Designing a nanobody against a cAMP-binding domain

The target was a cAMP-binding domain from Nocardiopsaceae, of the kind found in CRP and in the regulatory subunits of cAMP-dependent protein kinases. The site lay mostly on helices, with contributions from strands and loops.

Target sequence: MVRQGFGGLLRDDQWEALVRAGSPRVHRTAVPIMGQGDRDDTVHLLLGGNVKVSVLLRDGTEALVAIRGPGEVLGEMSVLSGLPRTTTVRAVRASCSTHVIPGVRFRSLVRTMRLERLLWEHIVRRQQESEELRTEMAKLGSRRRLAETMLRLAGPPAADPGTVELHLTQREIGEAVGRSLSWVQTEIRRLREAGVVSTGRRSLIIHGAERLRGALADDAGARTD

Starting nanobody, 121 residues: QVQLVESGGGVVQPGRSLRLSCAASGFTLSSNIMGWYRQAPGKQRELVASIFGNPFFTYYADSVKGRFTISRDNSKNTMYLQMNSLKPEDTAVYYCAKFNFFPLPGSRTVWGQGTQVTVSS

Computed backbone of the complex, before any changes:
């Protein structure tokens, strides 16, 4: 299995040493793994399932920042800074599994295993990827950005082949795309009327990635219109 | 508004020292991953040193390890780069940066305007 994030930069023996230092935990969607503003001092190694990472902005809106999978190290920023959590992390869909490491232990392991360079490489790589994604999205019209953002942030496929489930509110979608709630509501209604998406419990069900892209393609003006 | 302003660059002889400053406004410097980058003519911008944490963790590129020291003064919301034993290959525009990991509209790595460091005899 290919590990995501920081775990993907480690040798197997390094990763296993971190896993052995932690205690197993199972997390369900109802309770966050960590909440923005919390002062707990732990790191979670994601071993199974996916998590969503969100930020409460100054204006009170909550924005989805990332979906992360096995191999990721969660909460390391607050442990390394000594400051409160800057994001909220929750399991996507049903549950996920982590190994939790006390912050004192994690800081010690980074030093004794000499992981500082790999940690900084991960941090720089994450920053560069974020900049590249924003640059690519800036080239798209709003409807294309909506499609690509929905697909990027959607969780693992639902039981129906080709369907994808997105666990976001329409307000969160607006913040991720840079458009108003009203605009998003209009676009989602259009997609629903066309059978491209349907409404689930606190989610949208996307009935095919290529159908979604096709339905939102006309911003670029390549259609017979 | 988030801003970073570098200062302290100049022209120096090989073997001498300079101290760069990066004044931050609009955010708490110690709550963020901060770094010094440099860009020589015709080359890509490269990470030189980084600081994070409380107590802080520091990182240095191999090319500057042992010669450069990153530090900060939280009361002044300012980061520093002490550059000792300067070599001609250290000649570059030096930038401070606030890292950003959020793929949100309008979010990005914040860069200062840069300060020139020239090491020549």
């Amino acid at each position: 299995m290919v590990r995501q994030g920081f775990g993907g930069l480690l040798r197997d023996d390094q990763w296993e040493a971190l896993v052995r230092a932690g205690s197993p935990r199972v997390h369900r969607t109802a309770v966050p793994i960590m909440g923005q503003g919390d002062r707990d001092d732990t790191v979670h190694l994601l071993l199974g399932g996916n998590v969503k990472v969100s930020v409460l902005l100054r204006d009170g809106t909550e924005a989805l920042v990332a979906i992360r999978g096995p191999g990721e190290v969660l909460g390391e920023m607050s442990v390394l800074s000594g400051l409160p959590r800057t994001t909220t992390v929750r399991a996507v869909r049903a549950s996920c599994s982590t190994h939790v490491i006390p912050g004192v232990r994690f800081r010690s392991l980074v030093r004794t295993m000499r992981l500082e360079r790999l940690l900084w490489e991960h941090i720089v790589r994450r920053q560069q990827e974020s900049e590249e994604l924003r640059t690519e999205m800036a080239k798209l019209g709003s409807r294309r950005r909506l499609a690509e953002t929905m697909l990027r942030l959607a969780g693992p496929p639902a039981a129906d082949p080709g369907t994808v489930e997105l666990h976001l509110t329409q307000r969160e979608i607006g913040e991720a795309v840079g458009r108003s709630l009203s605009w998003v509501q209009t676009e989602i209604r259009r997609l629903r009327e066309a059978g491209v998406v349907s409404t689930g419990r606190r989610s949208l069900i996307i009935h095919g990635a290529e159908r979604l892209r096709g339905a939102l393609a006309d911003d670029a003006g390549a259609r017979t219109d | 508004q988030v801003q970073l302003v570098e200062s302290g660059g100049g022209v120096v002889q090989p073997g001498r020292s300079l101290r760069l400053s990066c004044a931050a406004s609009g955010f708490t410097l110690s709550s963020n991953i901060m770094g010094w980058y440099r860009q020589a003519p015709g080359k890509q911008r490269e990470l030189v040193a980084s600081i994070f944490g409380n107590p802080f963790f520091t990182y240095y590129a191999d090319s500057v390890k042992g010669r450069f020291t990153i530090s900060r003064d939280n009361s002044k919301n300012t980061m520093y780069l002490q550059m000792n034993s300067l070599k001609p290959e250290d000649t570059a525009v030096y930038y401070c940066a606030k890292f950003n990991f959020f793929p949100l509209p309008g979010s990005r790595t914040v860069w200062g305007q840069g300060t020139q460091v020239t090491v020549s005899s």

All structures and changes in binding came from computation, not experiment. Residues were numbered sequentially along each chain, without an antibody scheme. Each step altered the parent sequence, meaning the best design up to that point, and was compared with it.

1. L104K replaced a CDR3 leucine that rested against target Ala63. The predicted effect on affinity was detrimental, and the parent sequence was kept. The variant could not be placed reliably on the target. A charged side chain was probably a poor match for this nonpolar contact.

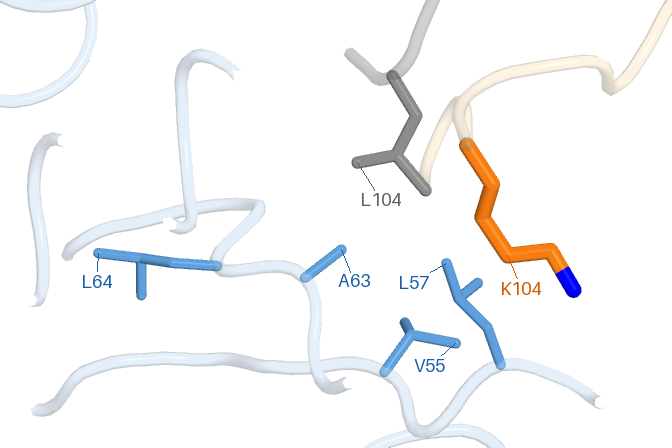
L104K near target Val55, Leu57, Ala63 and Leu64, with the old side chain gray, the new one orange and target residues blue. Here and below, any dashes link polar atoms that lie close in one sampled model; some don't hold up in repeat predictions, and the text doesn't count them.

2. Y59L changed a CDR2 tyrosine that lay against target Trp120. The prediction classified this mutant as affinity-enhancing, and it became the parent sequence. Leu59 kept the contact and framework Leu47 joined it, while binder Phe101 lost target Arg126. The smaller nonpolar side chain may have let the nanobody settle more closely around the tryptophan.

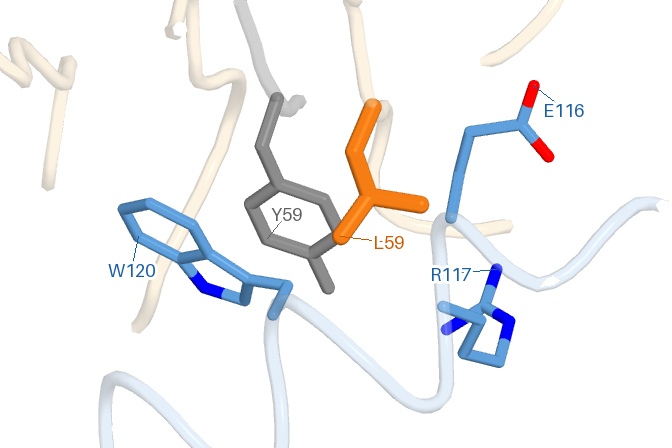
Y59L beside target Glu116, Arg117 and Trp120.

3. N54L+F57H+F99L altered two loops. In CDR2, Asn54 grazed target Leu80, and Phe57 nestled among target Leu80, Arg107, Val110, Arg111 and Glu116; in CDR3, Phe99 met target Gln127. Affinity was estimated to be lower than that of the parent sequence, which was retained. The nanobody shifted, His57 kept only target Leu80 and Arg107, and neither leucine found a stable partner. Lost aromatic packing was a likely cause, though no substitution was tested alone.

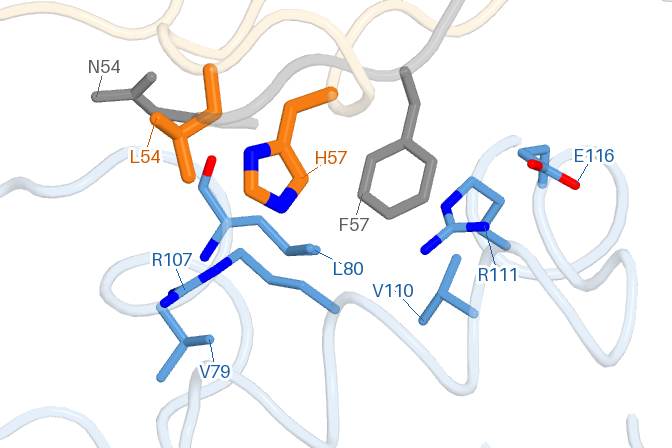
N54L+F57H with target Leu80, Arg107, Val110 and Arg111.

4. N54K+P103A changed binder Asn54, at the edge of target Leu80, and CDR3 Pro103, which leaned on target Val65. The computed effect on affinity was detrimental, so the pair was dropped. Lys54 formed a main-chain hydrogen bond with target Ser81, and Ala103 met target Leu133. These contacts did not explain the decline.

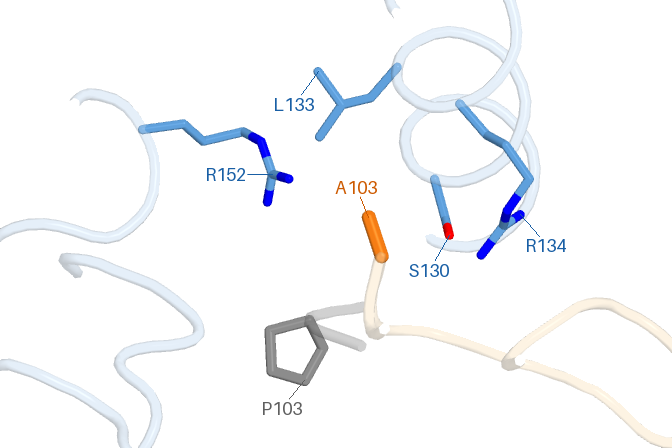
P103A near target Ser130, Leu133 and Arg134, with the old binder overlaid on the new pose.

5. S31D+F56A+T109I involved all three CDRs. Ser31 in CDR1 brushed target Leu83, Phe56 in CDR2 had a backbone hydrogen bond to target Arg111, and Thr109 in CDR3 hydrogen-bonded to target Gln127. The mutant was predicted to be affinity-enhancing and became the parent sequence. Asp31 now pressed against target Leu83, Ala56 only skimmed target Arg111, and Ile109 lay along target Gln127 and Glu131, with a backbone hydrogen bond to the latter. Binder Asn54 also gained a hydrogen bond to the backbone of target Ser81. Isoleucine plausibly suited the methylene groups of its polar neighbors, but credit could not be divided among the three substitutions.

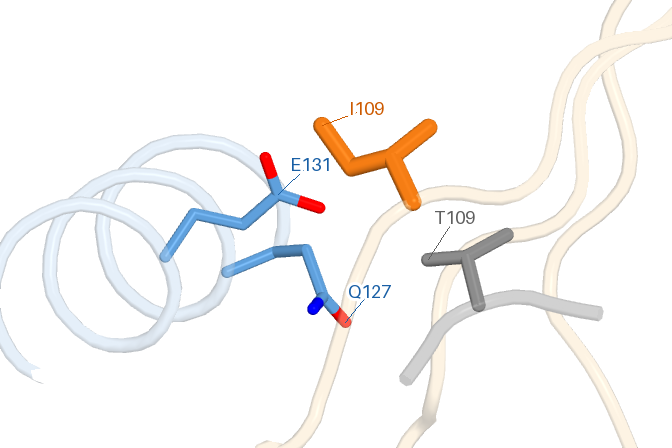
T109I beside target Gln127 and Glu131.

6. F101D+F102P+P103A rewrote the middle of CDR3. There, Phe101 contacted target Met77, Leu80 and Ser81, Phe102 met target Met77 and Thr86, and Pro103 now lay on target Arg126 and Gln127. Estimated affinity fell far below that of the parent sequence, which stayed in place. No dependable complex emerged, probably because two rings covering the target methionine were removed and a charge was introduced.

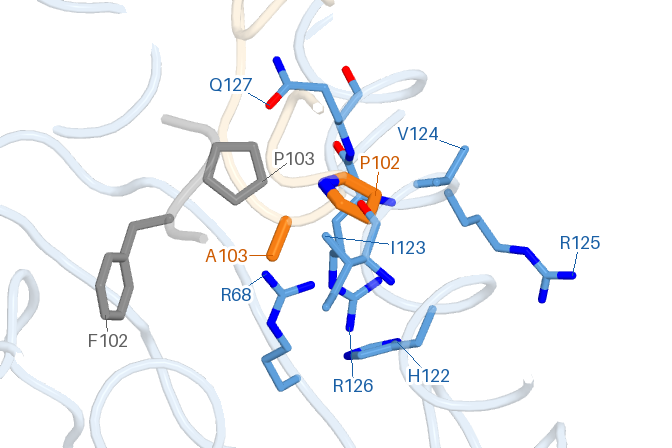
F102P+P103A overlaid on the earlier pose, near target Ile123, Arg126 and Gln127.

7. F57E replaced only the CDR2 ring lying among target Leu80, Arg107, Val110, Arg111 and Glu116. The predicted effect on affinity was severely detrimental, and the substitution was rejected. The nanobody's position became uncertain. Two arginines might seem to invite an acid, but this patch apparently favored a ring against their long carbon chains and the neighboring leucine and valine. Target Glu116 may also have repelled the new charge.

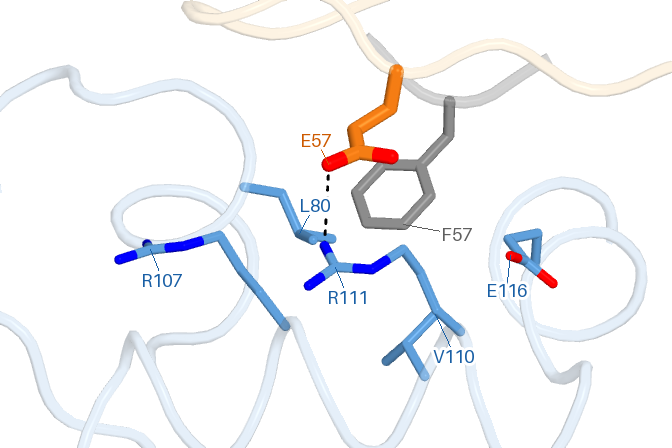
F57E among target Leu80, Arg107, Val110, Arg111 and Glu116.

8. N54K+F102P changed binder Asn54, by then hydrogen-bonded to the backbone of target Leu80 and Ser81, and binder Phe102, which covered target Met77 and Thr86. The prediction classified the mutant as strongly affinity-reducing, and it was discarded. In a shifted complex, Lys54 made a main-chain hydrogen bond with target Ser81, and Pro102 touched target Thr86 and Thr87 but not Met77. Framework Tyr37 lost target Trp120. Proline may have both removed packing and bent the loop, though its effect was not isolated.

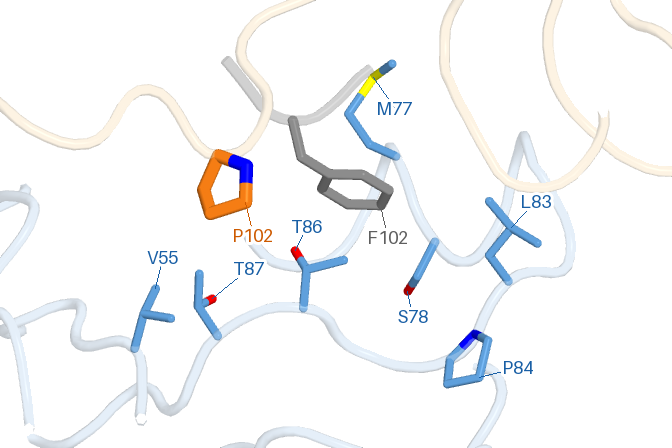
F102P near target Met77, Leu83, Thr86 and Thr87.

9. A56V enlarged a CDR2 residue in marginal contact with target Arg111. Affinity was estimated to be close to that of the parent sequence, so alanine remained. Val56 made a backbone hydrogen bond to that arginine, while binder Ser50 lost its hydrogen bond to target Trp120 and binder Phe52 its packing there. The gain and losses may have canceled.

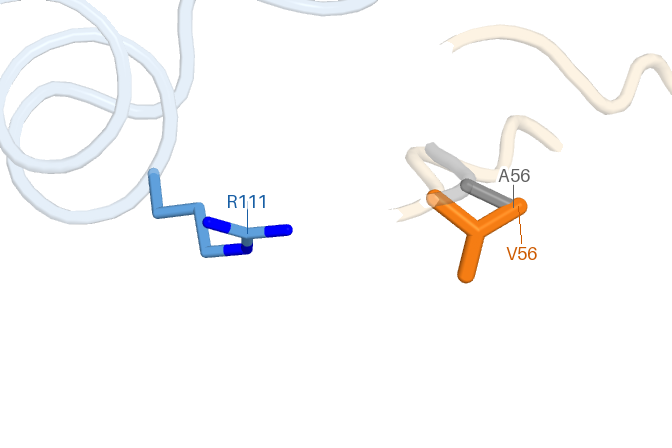
A56V beside target Arg111.

10. L59Q+S107D+R108K altered binder Leu59, seated against target Arg117 and Trp120, and two CDR3 residues. Ser107 lightly touched target Gln127, Ser130, Glu131 and Arg134, and Arg108 sat near the like charge of target Arg134. The modelled effect on affinity was detrimental, and none was kept. Gln59 retained both partners, Asp107 made a backbone hydrogen bond to target Gln127, and Lys108 left two positive charges close together. A polar amide may have suited the target tryptophan less well than leucine did.

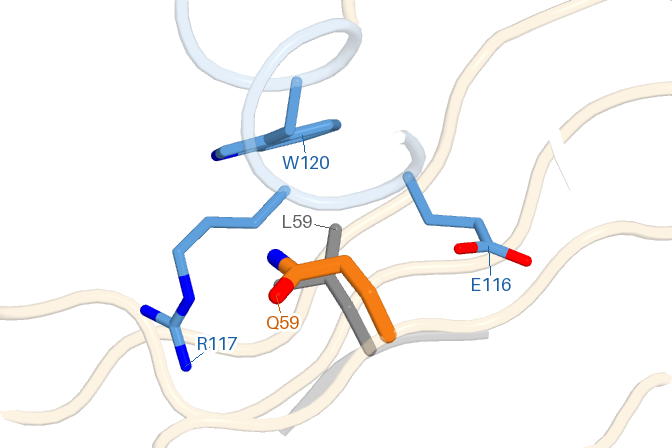
L59Q beside target Glu116, Arg117 and Trp120.

11. A56I+F57E+S107A changed binder Phe57, in the patch around target Leu80 and Val110, and two loosely engaged binder residues: Ala56 by target Arg111 and Ser107 by the target helix bearing Gln127. The mutant was predicted to be strongly affinity-reducing and was set aside. No trustworthy binding arrangement was found. F57E alone had done the same in step 7, so it was probably sufficient here.

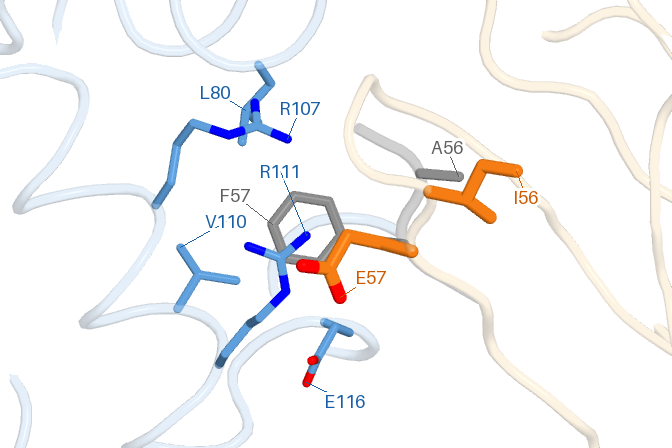
A56I+F57E overlaid on the earlier pose, near target Leu80, Arg107, Val110 and Arg111.

12. F52W+F101I+L104Y exchanged three hydrophobic side chains. CDR2 Phe52 touched target Trp120; CDR3 Phe101 covered target Met77, Leu80 and Ser81; and CDR3 Leu104 met target Val65, with a backbone hydrogen bond to target Ser130. Estimated affinity was lower than that of the parent sequence, which was kept. Trp52 added target Glu116 and Tyr104 preserved the leucine's contacts, but Ile101 traded its former partners for target Leu83. The loss of that ring's packing seemed the likeliest cause.

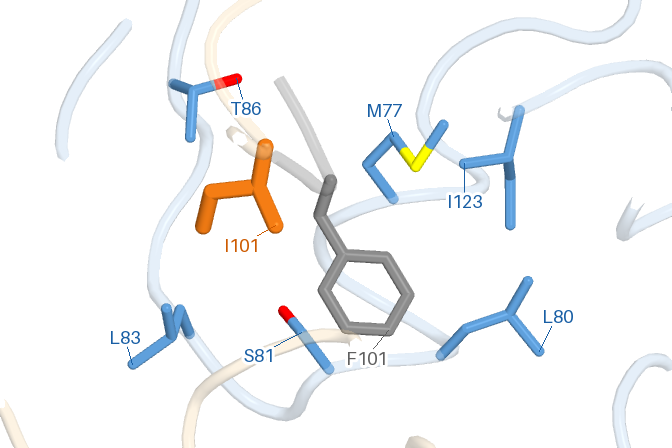
F101I near target Met77, Leu80, Ser81 and Leu83.

13. D31V+F57D+N100L replaced binder Asp31 on target Leu83, binder Phe57 in its patch around target Val110, and CDR3 Asn100, which had a backbone hydrogen bond to target Gln127. The computed effect on affinity was severely detrimental, and the parent sequence stood. The complex was too uncertain for contacts to be read. An acid at position 57 was again the suspect, although the other substitutions could have contributed.

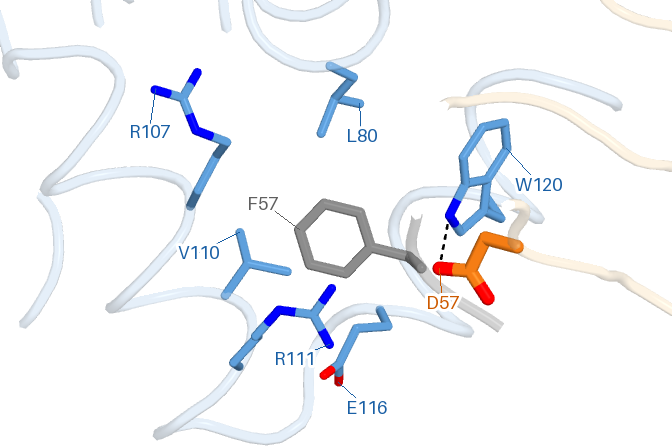
F57D among target Leu80, Arg107, Val110, Arg111 and Glu116.

14. P55D+F101L changed CDR2 Pro55, on the fringe of target Arg107 and Arg111, and binder Phe101, over target Met77, Leu80 and Ser81. The prediction classified this mutant as affinity-reducing, and it was not carried forward. Asp55 formed a salt bridge with target Arg107, but the nanobody moved, Leu101 held only target Met77, and binder Asn54 lost its hydrogen bonds to the target backbone. The salt bridge apparently could not offset these losses.

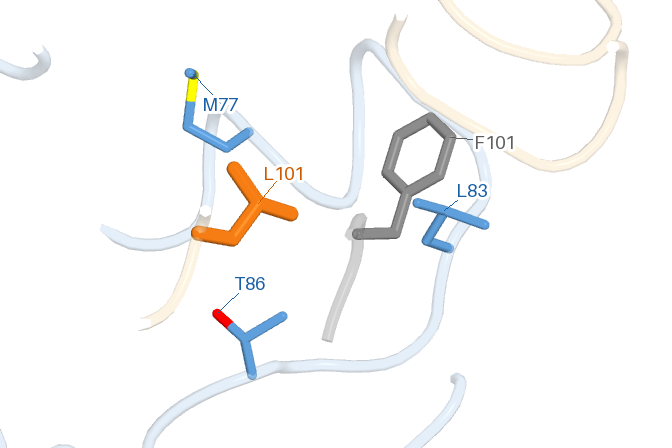
F101L near target Met77, Leu83 and Thr86, with the old binder overlaid on the new pose.

15. D31E+F57P+R108E altered binder Asp31 on target Leu83, binder Phe57 against target Leu80, Val110 and their neighbors, and binder Arg108 near target Arg134. Affinity was estimated to be far lower than that of the parent sequence, which was retained. The variant had no well-defined placement. Any benefit from reversing the charge at 108 was probably overwhelmed by replacing the ring at 57 with proline.

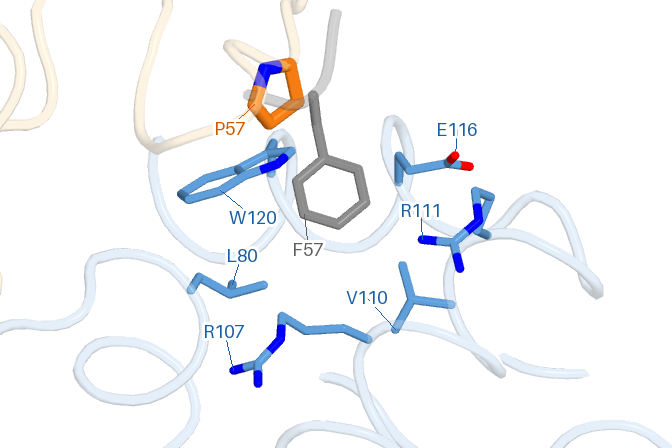
F57P among target Leu80, Arg107, Val110, Arg111 and Glu116.

16. N54K+F101W changed binder Asn54, bonded to the backbone of target Leu80 and Ser81, and binder Phe101, which lay on those residues and target Met77. The predicted effect on affinity was beneficial, and both substitutions were adopted. Lys54 kept the main-chain bond to target Leu80, and Trp101 kept all of the phenylalanine's partners. Binder Ile33 gained target Trp120 and binder Phe52 gained target Leu119 and Ile123, although binder Ser50 lost its hydrogen bond to target Trp120. The broader ring may have covered its patch more fully, but neither substitution was tested alone.

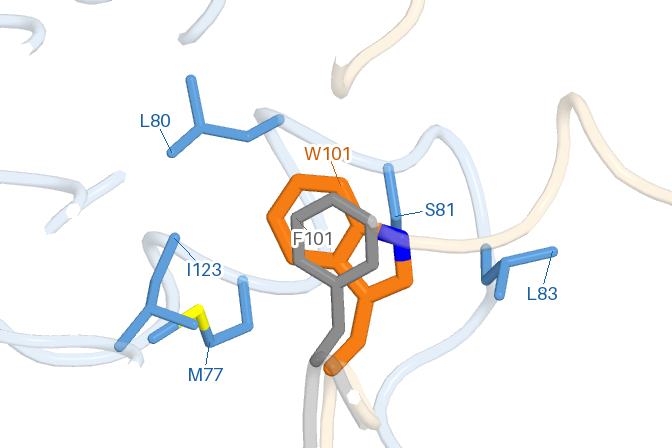
F101W near target Met77, Leu80, Ser81, Leu83 and Ile123.

The best design came from step 16. It carried S31D+N54K+F56A+Y59L+F101W+T109I and was predicted to bind far better than the starting nanobody, with a confidently modelled interface.

Final sequence: QVQLVESGGGVVQPGRSLRLSCAASGFTLSDNIMGWYRQAPGKQRELVASIFGKPAFTLYADSVKGRFTISRDNSKNTMYLQMNSLKPEDTAVYYCAKFNWFPLPGSRIVWGQGTQVTVSS

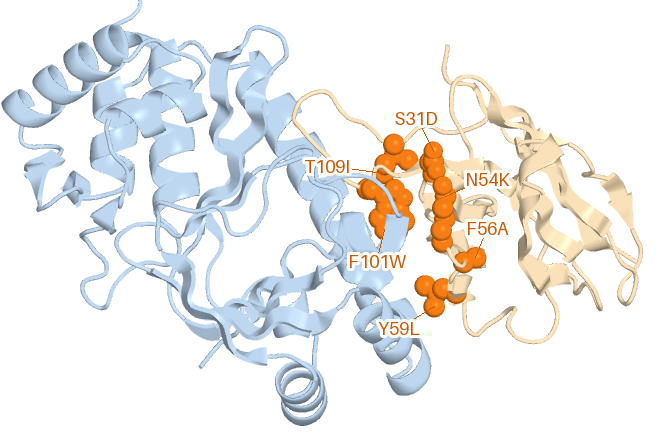
The final complex, with the target pale blue, the binder pale orange and side chains that differ from the start as orange spheres.

Overall, the predictions favored aromatic and nonpolar packing. The clearest requirement was binder Phe57 against target Leu80, Arg107, Val110, Arg111 and Glu116. Aromatic rings were also favored at binder positions 101 and 102, over target Met77, although that evidence came from combined substitutions. Target Trp120 was surrounded by binder Ile33, Tyr37, Leu47, Ser50, Phe52, Leu59 and Phe99, with leucine preferred to tyrosine at 59. Binder Leu104 on target Val55 and Val65, and binder Ile109 along target Gln127 and Glu131, extended the nonpolar contact, while position 56 accepted alanine or valine.

The predictions disfavored glutamate at binder position 57 and lysine at 104. They also went against every combination containing histidine, aspartate or proline at 57, a nonaromatic residue at 101, or proline at 102. Despite the site's many charged residues, they favored preserving ring packing over trading it for a complementary charge.